# Nanobody substitutions against a DUF6881 domain

A tryptophan on a β-strand, with a loop rich in aspartate close by, is the most distinctive residue of this site on the DUF6881 domain-containing protein from Jatrophihabitans sp. GAS493. The binder was a nanobody of 124 residues. All structures and outcomes here were computed, and none was tested by experiment.

Target sequence: MPIVPVHFIAHWHHDDPNDPIRIYEEVGDDRTELRKVEEFRDGTLARADSINDGPTSLTWEPMPDIVEIEDQPDFSVELISAEQFEATWTQASDPVL

Starting nanobody: QVQLQESGGGLVQAGDSLRLSCAASGRTESLAFVGWFRQAPGKEREFVAGIFWRSDRPHYADFVKGRFTISRDNVKNTVYLQMNSLKPEDTAVYYCAASKSYFFVDSKNLYDYWGQGTQVTVSS

Residues are numbered sequentially along each chain, with no antibody numbering scheme. At the start, the binder's F52 and Y102 lay against that tryptophan, the target's W12. CDR2 faced the acidic loop carrying the target's D16 and D19, while CDR3 stretched across strand, loop and helix residues. Each trial made a substitution in the incumbent, the best design up to that point, and was compared with it.

## Trial 1: N109L

N109L left predicted binding unchanged. Asparagine and leucine at this CDR3 position both only grazed the target's E61, so the added hydrophobicity had little surface to work on. The starting design remained the incumbent.

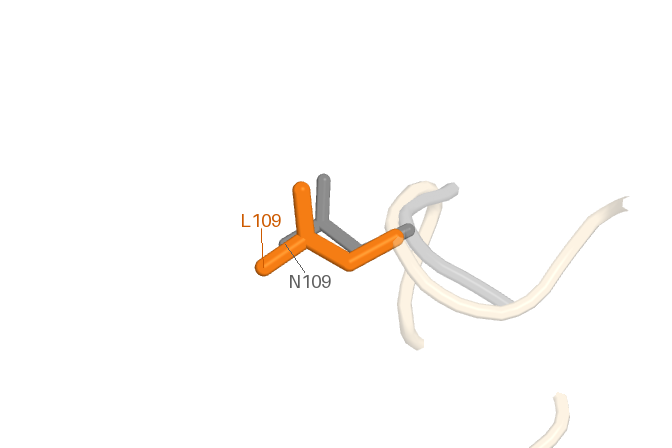
N109L, with no target residue near enough to draw; in close-ups the old side chain is gray, the new one orange and target residues blue. The close-ups each come from a single predicted structure, whose polar contacts are dashed; the discussion ignores those that don't recur across predictions.

## Trial 2: K100H

K100H gave a predicted gain. The CDR3 lysine had lain along the target's L58, T59 and W60, hydrogen bonding to the backbone of L58. Histidine gave up that bond and the W60 contact, settling against S57, L58 and T59. A compact ring may suit this uncharged stretch of loop better than a flexible, charged chain, though the contacts alone do not establish why. H100 was carried forward.

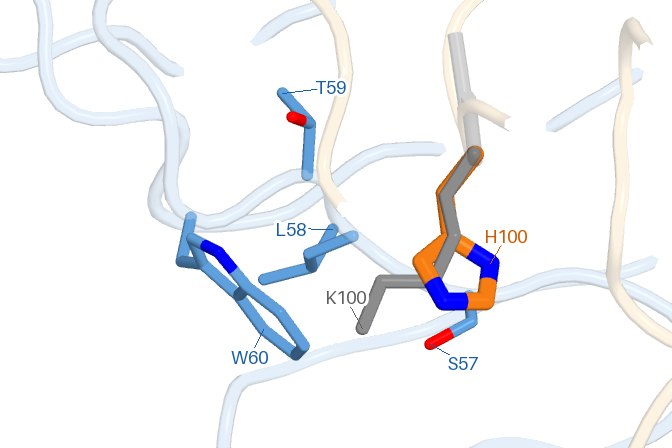
K100H beside the target's S57, L58, T59 and W60.

## Trial 3: F104L

Predicted binding improved with F104L. Leucine kept this CDR3 position's contacts with the target's P64, helical E68 and Q72, and added a backbone hydrogen bond to Q72. The smaller side chain plausibly let the main chain approach more closely.

Elsewhere, the binder's R54 traded its salt bridge with the target's E38 for contact with F40 and a hydrogen bond to the N18 backbone. The binder's S30 gained a hydrogen bond to S57, while H100 lost contact with T59 and Y102 lost its bond to K36. The incumbent now carried K100H/F104L.

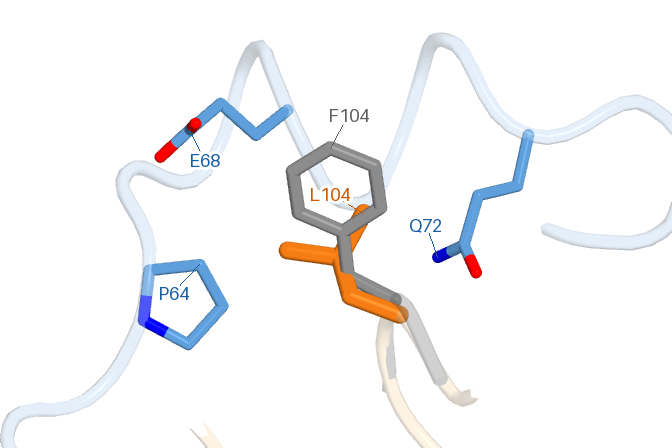
F104L with the target's P64, E68 and Q72.

## Trial 4: S30N

S30N scored level with the incumbent and was not kept. In CDR1, serine had touched the target's T56 and S57 and hydrogen bonded to S57. Asparagine lost the bond but also reached P55, apparently an even exchange.

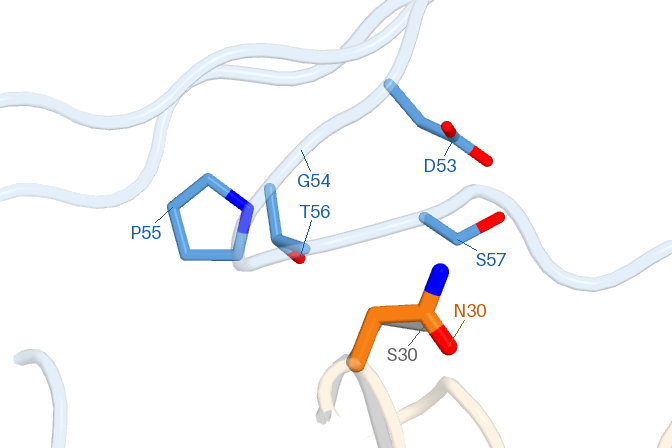
S30N along the target loop from D53 to S57.

## Trial 5: F103Y

F103Y made no difference to predicted binding. The CDR3 phenylalanine sat in a largely hydrophobic pocket formed by the target's A10, I23, E25, M63, I69 and F75. Tyrosine preserved those contacts and hydrogen bonded to E25. The cost of taking a hydroxyl out of water may have offset the new bond. F103 stayed.

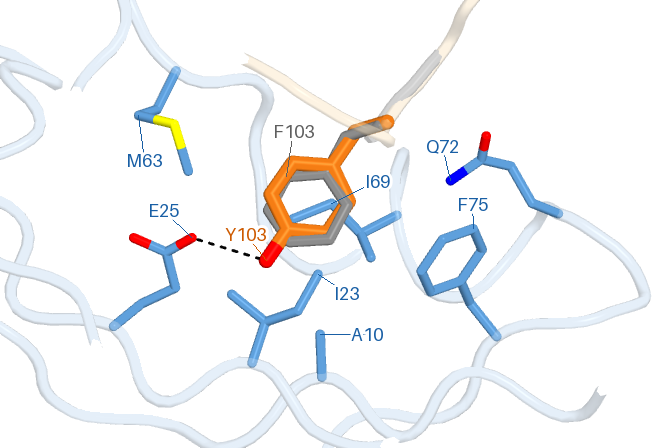
F103Y among the target's A10, I23, E25, M63, I69, Q72 and F75.

## Trial 6: S55R

S55R caused a large predicted loss and was discarded. The CDR2 serine had hydrogen bonded to the target's D19. Arginine formed a salt bridge with D19 and spread over W12, H14 and D16, and the binder's Y102 gained contact with E38. However, the binder's R54 lost its hold on N18 and F40, and R57 lost contact with H14. The long side chain probably displaced its neighbors, at a cost that complementary charge could not repay.

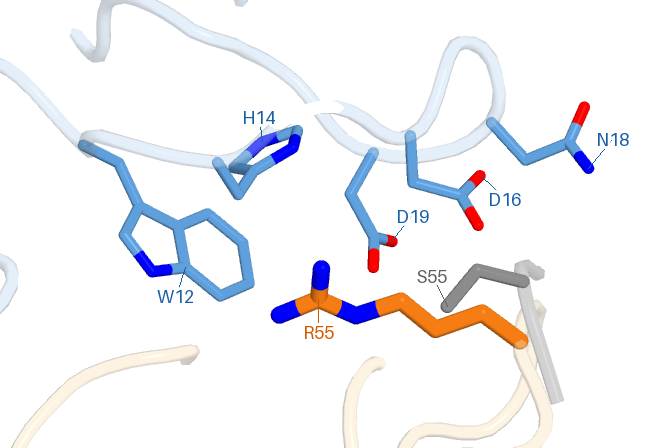
S55R near the target's W12, H14, D16, N18 and D19.

## Trial 7: V105Q

V105Q was computed to be unfavorable, so valine was retained. Both side chains at this CDR3 position merely brushed the target's Q72. Further away, the binder's R54 switched from N18 and F40 back to E38, F103 lost contact with E25, and H100 and Y102 regained their interactions with T59 and K36. These mixed changes do not clearly explain the result. Branched valine may help shape the loop.

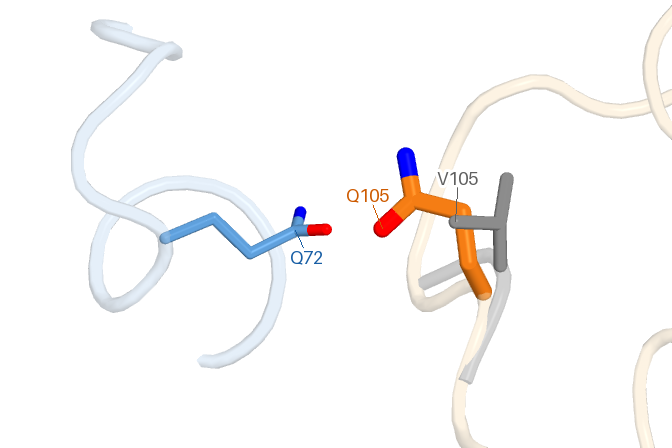
V105Q next to the target's Q72.

## Trial 8: S30Y

With S30Y, predicted binding held steady. Tyrosine lay across the target's D53, G54, P55 and S57, giving up serine's T56 contact and hydrogen bond to S57. The binder's R54 also lost its bond to N18. There was room for a ring but no evident reward, and S30 stayed.

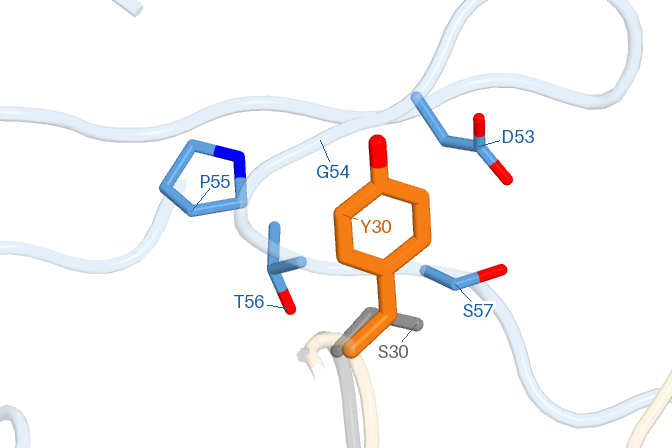
S30Y against the target's D53, G54, P55, T56 and S57.

## Trial 9: Y102H

Y102H was computed to be neutral and was not adopted. Histidine reproduced the CDR3 tyrosine's contacts with the target's W12, P20 and I23, although the binder's R54 lost its bond to N18. The smaller ring seemed to cover this nonpolar patch adequately.

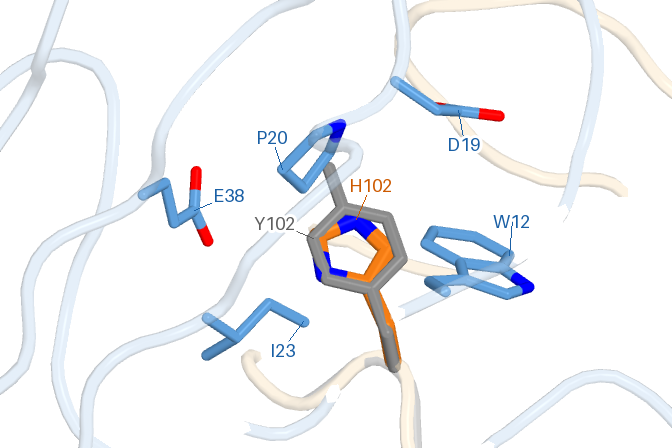
Y102H with the target's W12, D19, P20, I23 and E38.

## Trial 10: S55H

S55H scored far below the incumbent. Like serine, histidine hydrogen bonded to the target's D19, and it also pressed against W12 and D16. The binder's Y102 gained a hydrogen bond to E38, but R57 lost contact with H14 and D16, and R54 with F40. As with arginine, extra bulk appeared to disturb the adjacent CDR2 residues. Serine was retained.

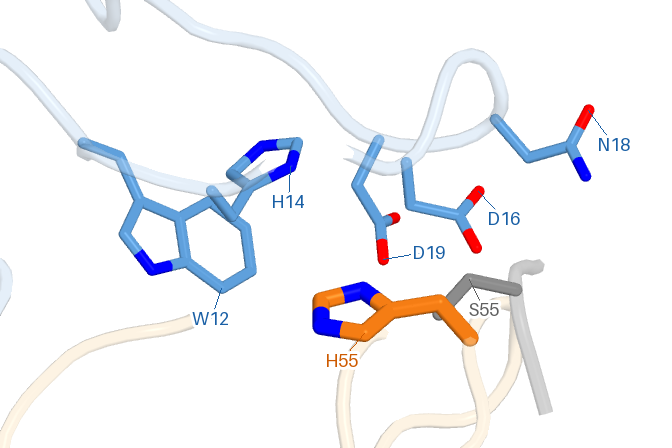
S55H beside the target's W12, H14, D16, N18 and D19.

## Trial 11: S30T

Predicted binding was unchanged by S30T. Threonine touched only the target's S57, without serine's hydrogen bond, and the binder's R54 exchanged its N18 bond for the E38 salt bridge. The bond to S57 again looked dispensable, and the incumbent stood.

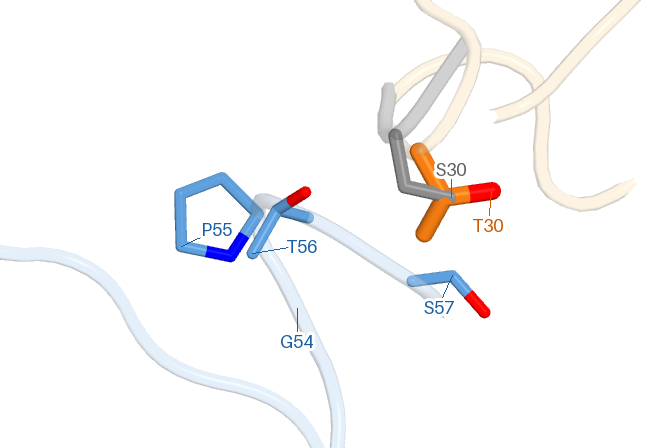
S30T near the target's G54, P55, T56 and S57.

## Trial 12: D112N

D112N brought neither a predicted gain nor a loss. The CDR3 aspartate had hydrogen bonded to the target's T59 and to the backbone of W60. Asparagine kept the T59 bond and rested against W60 instead of bonding to it, while the binder's H100 also reached W60. The negative charge thus seemed unnecessary, but D112 stayed.

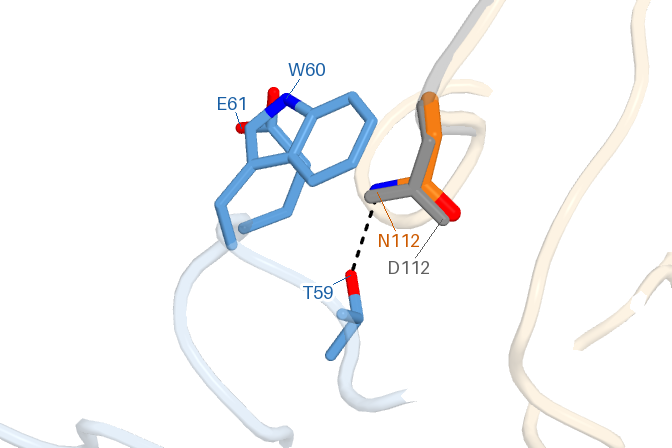
D112N with the target's T59, W60 and E61.

## Trial 13: L104Y

L104Y was predicted to diminish binding. Tyrosine still met the target's P64, E68 and Q72, but the backbone hydrogen bond to Q72 disappeared. The binder's R54 swapped its N18 bond for the E38 salt bridge, and H100 and F103 gained contact with T59 and P64, respectively. Both aromatic residues at position 104 lacked the Q72 bond and scored below leucine, suggesting that a ring holds the backbone away. L104 was retained.

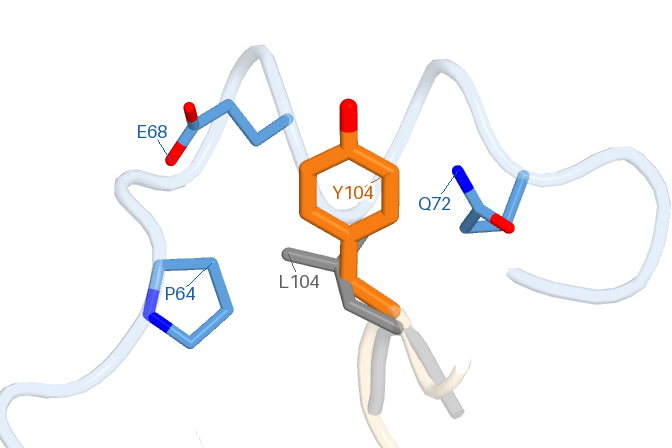
L104Y against the target's P64, E68 and Q72.

## Trial 14: Y102E

Y102E scored about even with the incumbent. Glutamate kept contact with the target's W12 and I23, lost P20, and placed its charge near the like-charged E38. The binder's R54 left N18 and F40 to pair with E38, perhaps easing the repulsion. Position 102 apparently did not need a ring, though tyrosine stayed.

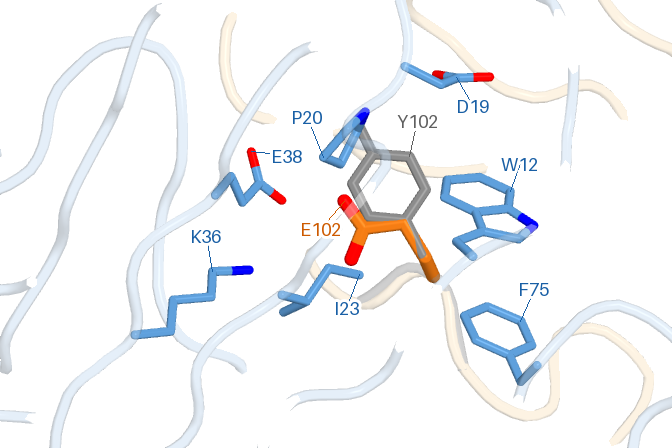
Y102E among the target's W12, D19, P20, I23, K36, E38 and F75.

## Trial 15: S55G

S55G reduced predicted binding and was dropped. Glycine hydrogen bonded to the target's D19 through its backbone alone. The binder's R54 left N18 and F40 for salt bridges with D19 and E38, R57 gained one with D16, and F103 lost contact with E25. The extra ion pairs did not compensate. Serine probably offers a useful balance, being small enough to fit while supplying a hydroxyl and more rigidity than glycine.

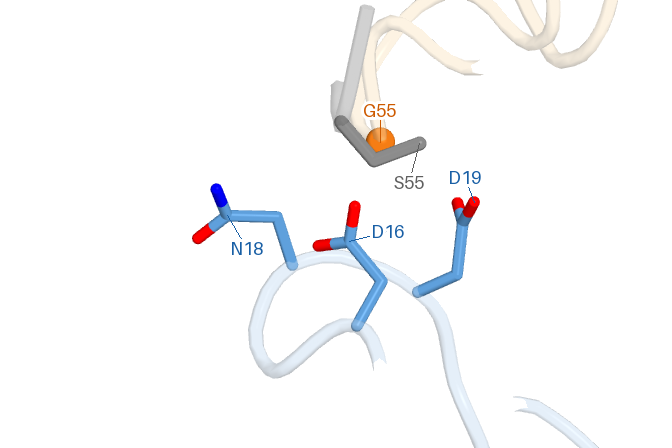
S55G by the target's D16, N18 and D19.

## Trial 16: S30G

Removing the side chain with S30G left predicted binding where it was. Glycine only skimmed the target loop from G54 to S57, losing serine's hydrogen bond. The binder's E29 reached G54, H100 regained T59, and D112 came near the like-charged E61. Position 30 seemed to contribute little, and serine remained.

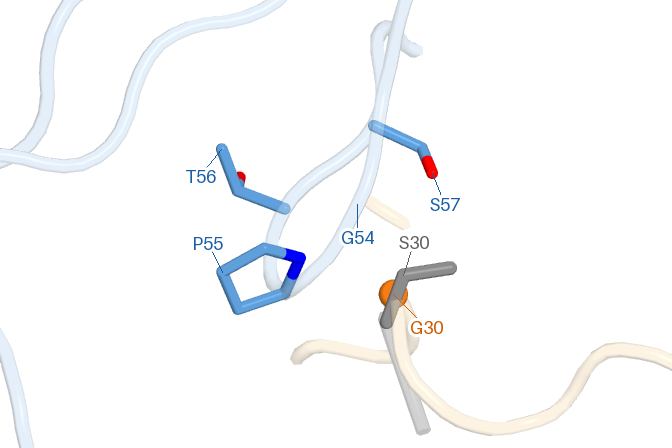
S30G alongside the target's G54, P55, T56 and S57.

## Trial 17: D112S

D112S had a neutral predicted effect and was not carried forward. Serine gave up aspartate's hydrogen bonds to the target's T59 and W60 backbone, instead touching W60 and bonding to E61. This loop appeared to offer alternative partners for a small polar side chain.

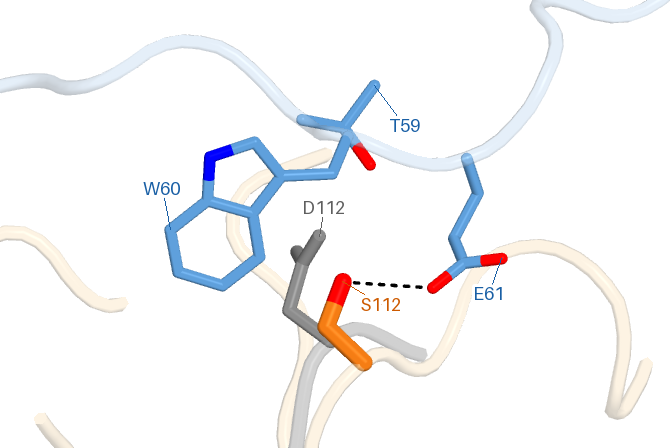
D112S next to the target's T59, W60 and E61.

## Trial 18: N109Y

N109Y scored on a par with the incumbent. Even tyrosine made only the glancing contact with the target's E61 that asparagine had made, consistent with a position at the fringe of the interface. N109 stayed.

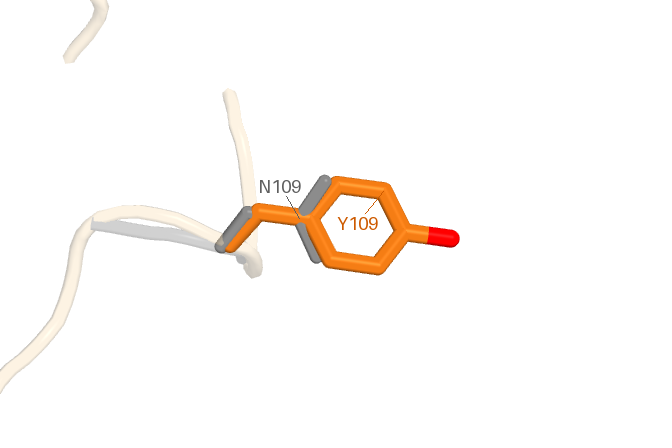
N109Y, with no target residue close enough to be drawn.

## Trial 19: D56G

Predicted binding was unaffected by D56G. Neither aspartate nor glycine at this CDR2 position made a lasting contact with the target, which may explain why removing a negative charge opposite an acidic site did not help. The incumbent stood.

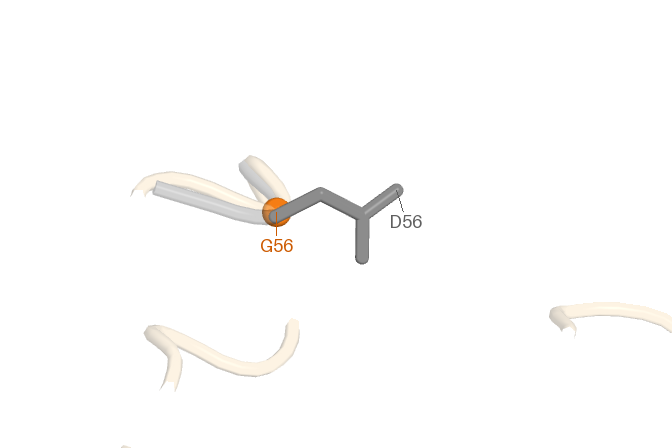
D56G, with no target residue within drawing range.

## The resulting design

The best design overall was K100H/F104L. It scored far above the starting nanobody in predicted binding, and its interface was modelled with confidence.

Final sequence: QVQLQESGGGLVQAGDSLRLSCAASGRTESLAFVGWFRQAPGKEREFVAGIFWRSDRPHYADFVKGRFTISRDNVKNTVYLQMNSLKPEDTAVYYCAASHSYFLVDSKNLYDYWGQGTQVTVSS

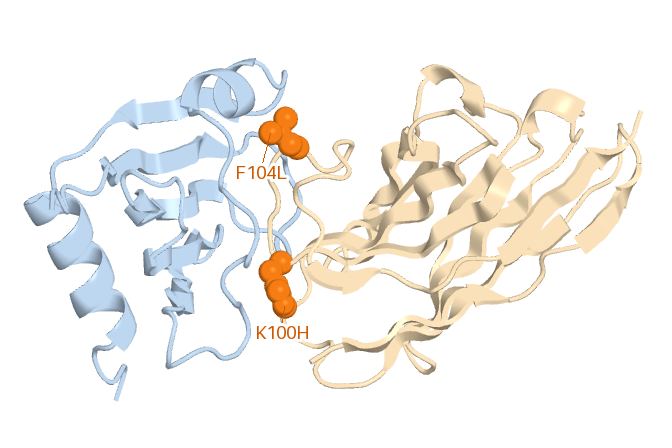
The final complex, with the target pale blue, the binder pale orange and the side chains that differ from the start as orange spheres.

## What this target wants from a binder

In CDR3, the predictions favor histidine over lysine at position 100, against the target's S57 and L58, and leucine over an aromatic residue at 104, where the backbone can bond to Q72. Between them, position 103 fills the hydrophobic pocket around the target's I23, M63, I69 and F75. Phenylalanine and tyrosine served equally there, and nothing smaller was tried.

In CDR2, the predictions favor serine at 55, bonded to the target's D19. It was flanked by R54 and R57, with F52 against the target's W12, although those binder residues were never varied. Binder positions 30, 56, 102, 109 and 112 tolerated every substitution tried, without a predicted gain.

The substitutions to avoid, by these predictions, are bulky residues at 55 above all, followed by glycine at 55, aromatic rings at 104 and glutamine at 105. Despite the site's acidity, a good steric fit appeared to matter more than additional salt bridges.